Designing a minibinder against an AbiEii/AbiGii family protein

Our target was a nucleotidyl transferase of the AbiEii/AbiGii toxin family, from Bacteroidaceae. The site was a long, mostly helical surface, where aromatic and aliphatic side chains lay among lysines, histidines and an arginine.

The target sequence: MEGLEIFKEAFEAYSDNYVIIGGTACDITMQGTVVRPRATHDIDMIVIVENMTPSFAKRFWEFVKEAGYRPEKRKQIEGEPAKYELYRFVNGKTGYPEMIELLSRHPDILGEPSNLVIEPLPIDGDVSSFSAIIMDDDFYHFTIKHSKLTDGVRHADSAALVCLKTRAYLNLLQDKAEGKHVNSKDH

The starting binder, 94 residues long: HLTPAERKARIKQLYGMLDAADAVEQRDMAKRERILNHLMDVDKQISAETDGKRKAALEAEFNATFAQLIAQYMVVMGDNNYYDSLDAQLKALQ

Two binder helices met this surface. Helix 1 ran from the target's S184 and K180, past L170 and R167, to F142 and K145, while helix 2 lay alongside and covered the target's A159 and V162.

Every structure and every effect on binding here came from prediction, and none was measured in a laboratory. A script chose the swaps, and each trial was built on and compared with the best design so far, which I'll call the template. Swaps always refer to binder residues.

1. We began with F62→A + F66→Y, and computed binding went down. Both phenylalanines sat on helix 2, F62 against the target's F142 and H146, and F66 against its A159 and V162. The variant could not be placed reliably, so we had no new contacts to read. Losing the ring at 62 plausibly removed useful packing, though the trial did not separate the swaps. The starting design remained the template.

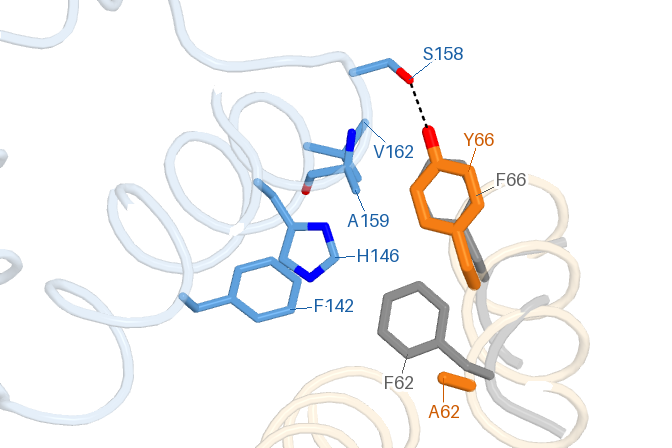
F62→A + F66→Y near target F142, H146, A159 and V162, with old side chains in gray, new ones in orange and target residues in blue. In every panel, a dashed line is a polar contact in that particular model; some don't hold up in repeat predictions, and the text doesn't count them.

2. With Y15→E + M40→L, computed binding went down. On helix 1, Y15 had rested on the target's S184, and M40 on its D138, F139 and F142. One swap traded a ring for a negative charge, and the other a flexible chain for a branched one. With no dependable pose, the contacts could not say which mattered, and the pair was dropped.

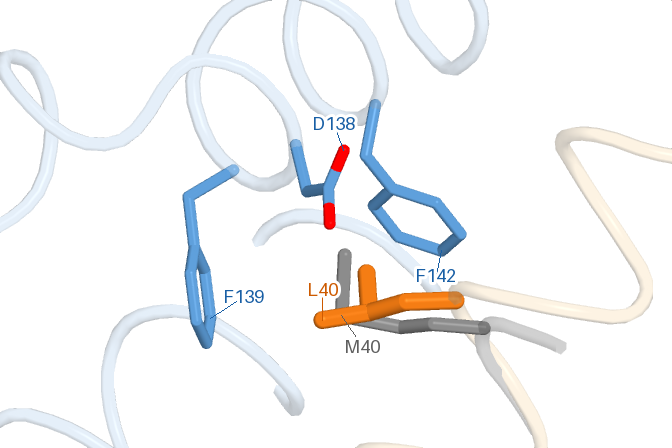
M40→L beside target D138, F139 and F142.

3. Next came D22→N + E25→W, and computed binding went up. D22, on helix 1, had lacked a steady partner, whereas N22 hydrogen-bonded to the target's H181 and the backbone of A177. E25 had formed a salt bridge with target K180, and W25 instead lay across L173, A177 and K180. A neutral hydrogen-bond donor and a broad ring on nonpolar surface could each have helped. This became the template.

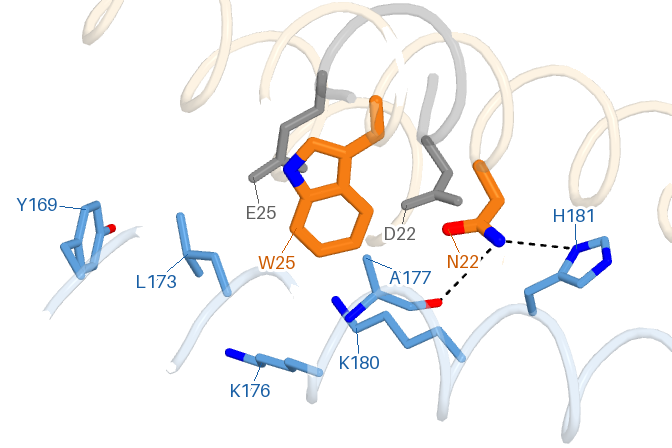
D22→N + E25→W among target L173, A177, K180 and H181.

4. E33→S + D43→S sent computed binding far down. Both helix 1 acids had made salt bridges, E33 with the target's R167 and D43 with its K145. D43 had also hydrogen-bonded to target H146 and touched F142. Serine is short and uncharged, so it probably could not replace those links, although the variant's placement was uncertain. Neither swap was kept.

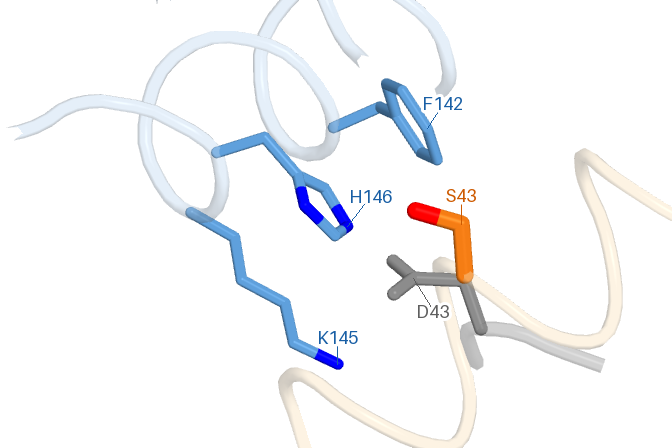
D43→S laid onto the earlier design's pose, with target F142, K145 and H146.

5. After D43→L + S47→N, computed binding went down sharply. D43 and S47, a turn apart on helix 1, had both engaged the target's K145. Leucine has roughly aspartate's shape but none of its polar chemistry, and asparagine is bulkier than serine. No trustworthy pose emerged, so disruption of that polar cluster was only an inference. The template stood.

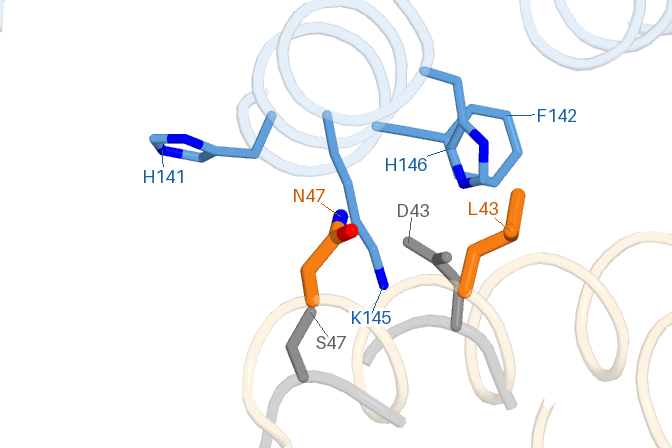
D43→L + S47→N laid onto the earlier design's pose, with target H141, F142, K145 and H146.

6. The pair Y15→L + E33→R took computed binding a long way down. Y15 had leaned on the target's S184 and H187, while E33 had paired with R167 and touched L170. Arginine at 33 would face another positive charge, making repulsion a reasonable guess. But the tyrosine ring was gone too, and the complex was too uncertain to interpret. Both swaps were discarded.

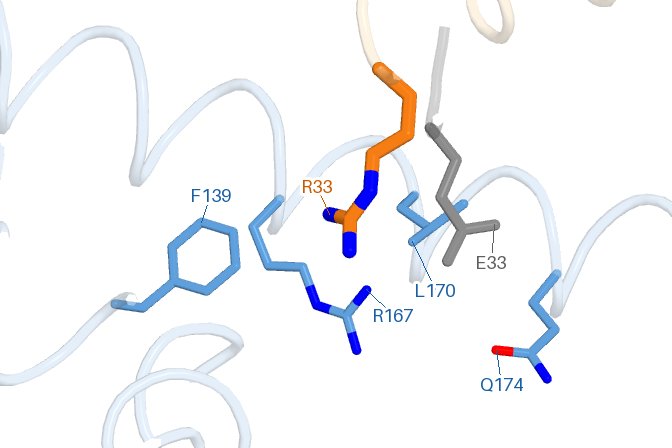
E33→R near target F139, R167, L170 and Q174.

7. For L36→Q + M40→V, computed binding went down steeply. In the middle of helix 1, L36 had fitted against the target's C163, T166 and R167, and M40 had reached D138, F139 and F142. Glutamine added polarity and valine shortened the reach, and either might have spoiled this largely nonpolar packing. The prediction settled on no clear pose, and the template was unchanged.

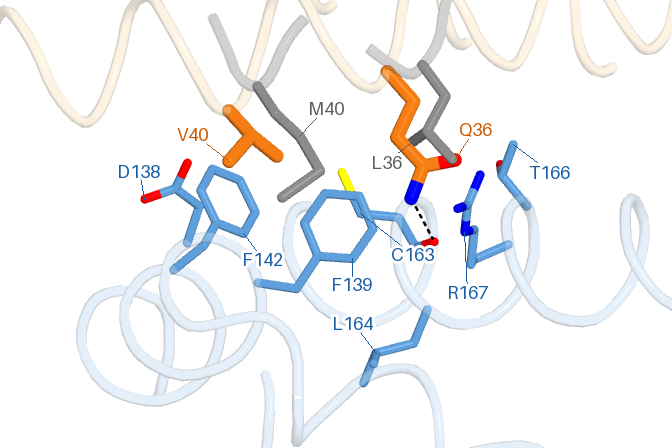
L36→Q + M40→V among target F139, F142, C163, T166 and R167.

8. With N22→H + L39→F, computed binding went up. H22 kept the hydrogen bond to the target's A177 backbone and still touched H181, though it no longer hydrogen-bonded to it. L39 had only grazed target C163, whereas F39 settled against F142. The larger ring may have filled spare room beside helix 1, but its effect was not isolated. Elsewhere, binder N80 gained a hydrogen bond to target K176. Both swaps were carried forward.

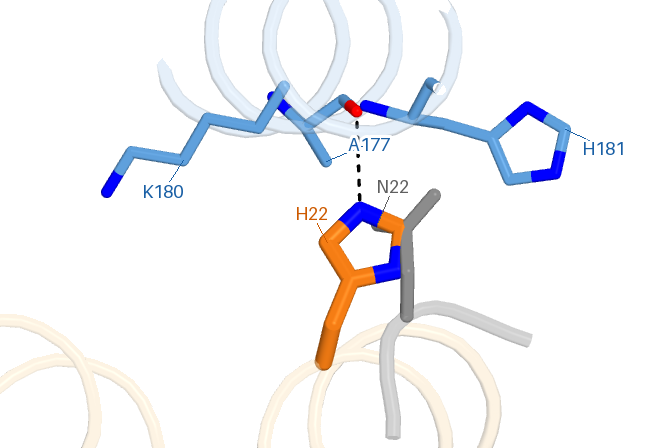
N22→H beside target A177, K180 and H181.

9. On helix 2, L69→V + N80→W drove computed binding far down. Position 69 merely brushed the target's V162 and T166, before and after. W80 gave up the hydrogen bond to target K176 and spread over L173, K176 and A177. Meanwhile, binder W25 lost contact with target K176 and K180, and binder H22 lost its bond to A177. A second tryptophan may have crowded a patch that was already occupied. We stayed with the template.

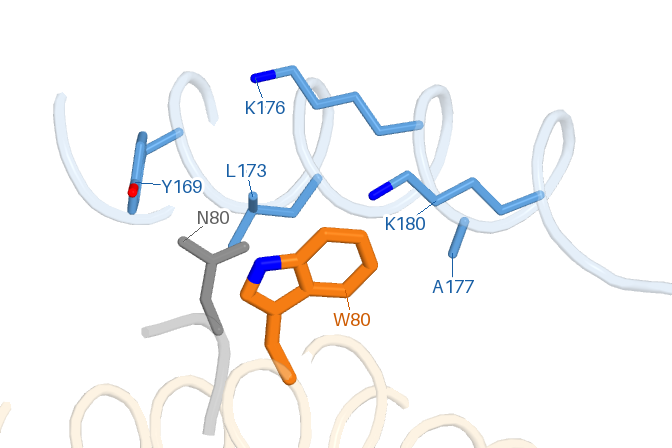
N80→W among target Y169, L173, K176, A177 and K180.

10. Then came Q26→T + Y73→F, and computed binding went up. Position 26, on helix 1, stayed at the fringe near the target's A177, and position 73, on helix 2, met target Y169 with or without its hydroxyl. These local contacts did not explain the gain. Farther off, binder M29 reached target L170, and binder D87 replaced D84 as the salt-bridge partner of target K180. The variant became the template.

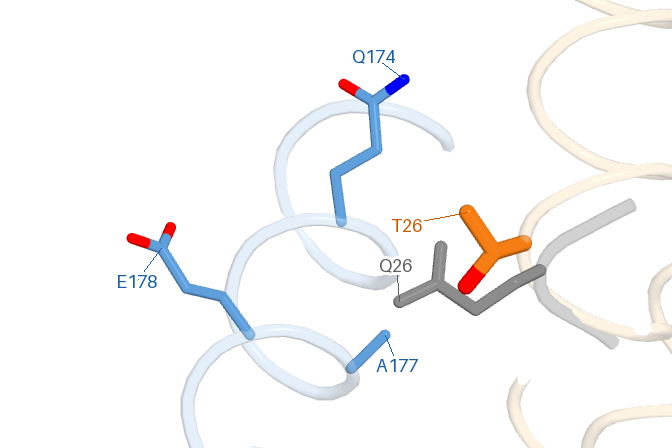
Q26→T near target Q174, A177 and E178.

11. R32→N + M40→L moved computed binding up. R32, on helix 1, had hydrogen-bonded to the target's T166, and N32 rested on L170 instead. L40 retained methionine's contacts with target F139, F142 and C163 but lost D138. Removing a positive charge near target R167 may have helped. Notice that M40→L had been part of a losing pair in trial 2, so its partner swap or the surrounding design evidently mattered. Both swaps joined the template.

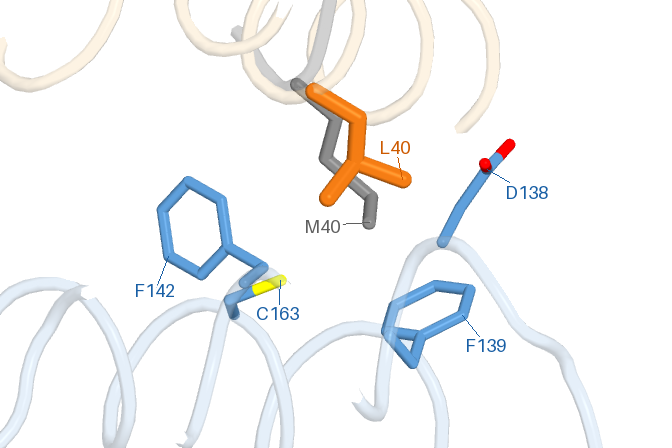
M40→L beside target D138, F139, F142 and C163.

12. With E33→Q + F62→H, computed binding went down by a wide margin. Q33 still hydrogen-bonded to the target's R167 and touched L170, but the salt bridge was gone. H62 only skimmed target F142 and H146, where phenylalanine had packed. Lost charge pairing, lost packing or both could account for the result, in line with the earlier trials at these positions. Neither swap was retained.

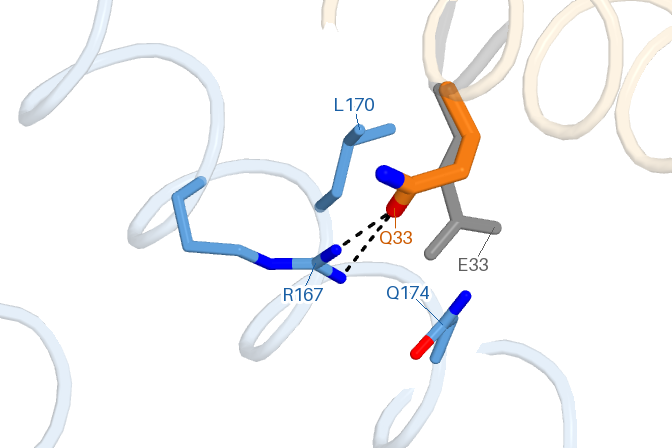
E33→Q near target R167, L170 and Q174.

13. F66→I + L69→V left computed binding about the same. I66 still covered the target's A159 and V162 but let go of S158, and V69 kept T166 while losing V162. Binder I70 picked up contact with V162, perhaps compensating for its smaller neighbours. Since valine at 69 was tolerated here, N80→W became the likelier cause of the drop in trial 9. The template stayed in place.

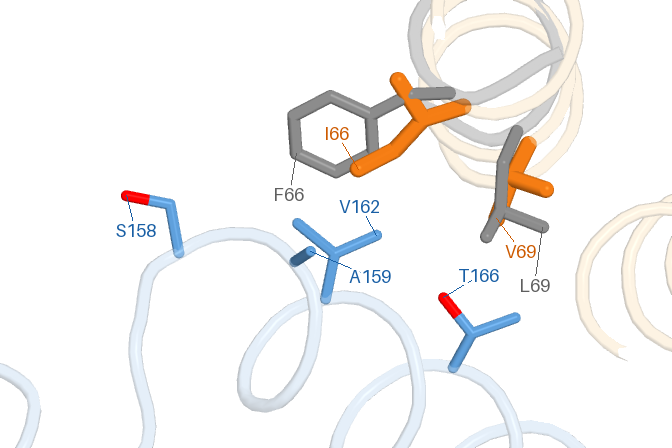
F66→I + L69→V against target S158, A159, V162 and T166.

14. After E33→D + K91→N, computed binding hardly moved. The shorter acid preserved the salt bridge with the target's R167, suggesting that charge mattered more than length at 33. K91, on helix 2, had sat near the like-charged target K180, and N91 had no steady partner. Removing that possible repulsion brought no net gain in this pair, which was not adopted.

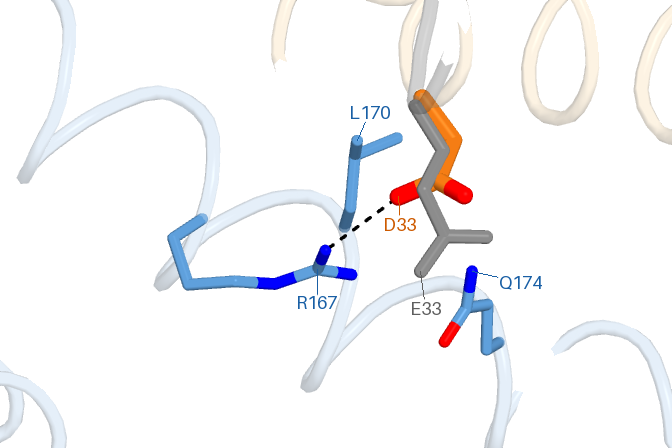
E33→D near target R167, L170 and Q174.

15. Y15→L + L36→R brought computed binding far down. Y15 had packed against and hydrogen-bonded to the target's H187, while L15 made no lasting contact. R36 still touched target F139 and R167, but lost C163 and T166 and put a positive charge beside R167. Either change could have been costly, and both were left behind.

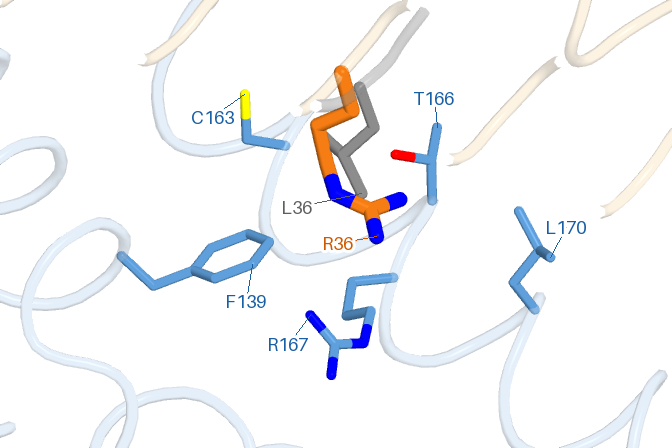
L36→R among target F139, C163, T166, R167 and L170.

16. With F66→M + M77→W, computed binding stayed roughly level. M66 covered the target's S158, A159 and V162, as phenylalanine had. Farther along helix 2, W77 met target Y169, as methionine had. Both spots seemed to accept different hydrophobic shapes, and the template was not replaced.

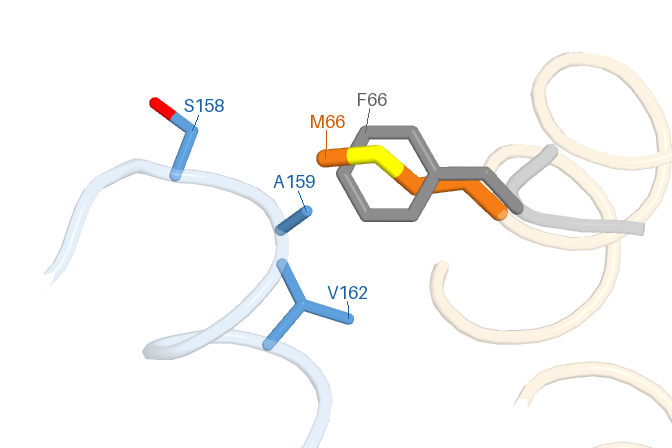
F66→M against target S158, A159 and V162.

17. For N32→Q + F66→Y, computed binding was essentially unchanged. The longer Q32 reached the target's T166 as well as L170, while Y66 kept A159 and V162 but lost S158. Tolerance of tyrosine here pointed to F62→A as the likelier problem in trial 1, although the surrounding design had changed since. These swaps were not carried forward.

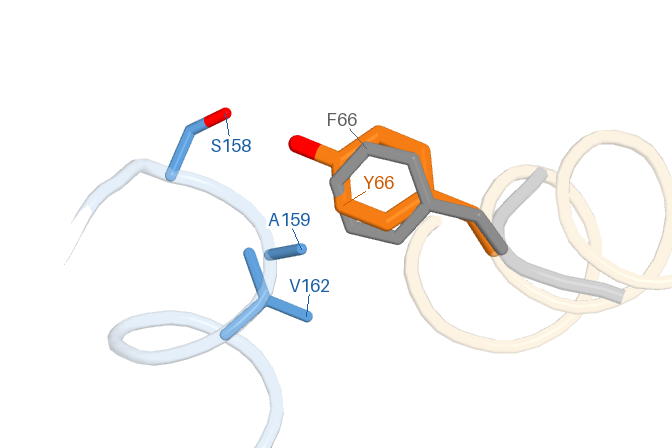
F66→Y against target S158, A159 and V162.

The best design overall was the one from trial 11, with a confidently predicted interface and computed binding far above that of the start. Its net changes were D22→H + E25→W + Q26→T + R32→N + L39→F + M40→L + Y73→F.

The final sequence: HLTPAERKARIKQLYGMLDAAHAVWTRDMAKNERILNHFLDVDKQISAETDGKRKAALEAEFNATFAQLIAQFMVVMGDNNYYDSLDAQLKALQ

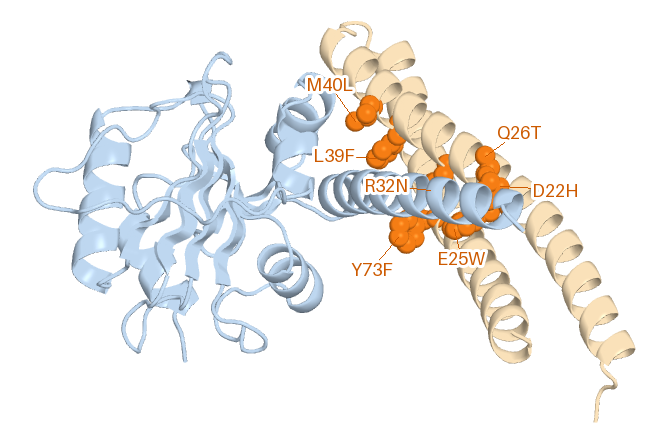
The whole final complex, with the target in pale blue, the binder in pale orange and side chains that differ from the start as orange spheres.

So what did this target want from a binder? The swaps came in pairs, so preferences at single positions remained inferences. The predictions favored a nonpolar centre, with binder L36, F39, L40 and F62 covering the target's F139, F142 and C163. Beside it they favored acids facing positive charges: glutamate or aspartate at 33 for target R167, and aspartate at 43, supported by S47, for target K145.

Toward the other end of the site, the predictions favored a hydrogen-bond donor at binder 22 for the target's A177 backbone, a broad ring at 25 over L173 and A177, a small polar residue at 80 for K176, and tyrosine at 15 for H187. Along helix 2, the best design had phenylalanine at 73 against target Y169, while 66, 69 and 77 accepted other largely hydrophobic side chains.

The predictions went against designs that removed the acid at 33 or 43, put arginine beside target R167, made 36 polar, replaced the ring at 15, put a smaller or more polar residue at 62, or added a bulky ring at 80 next to the one at 25.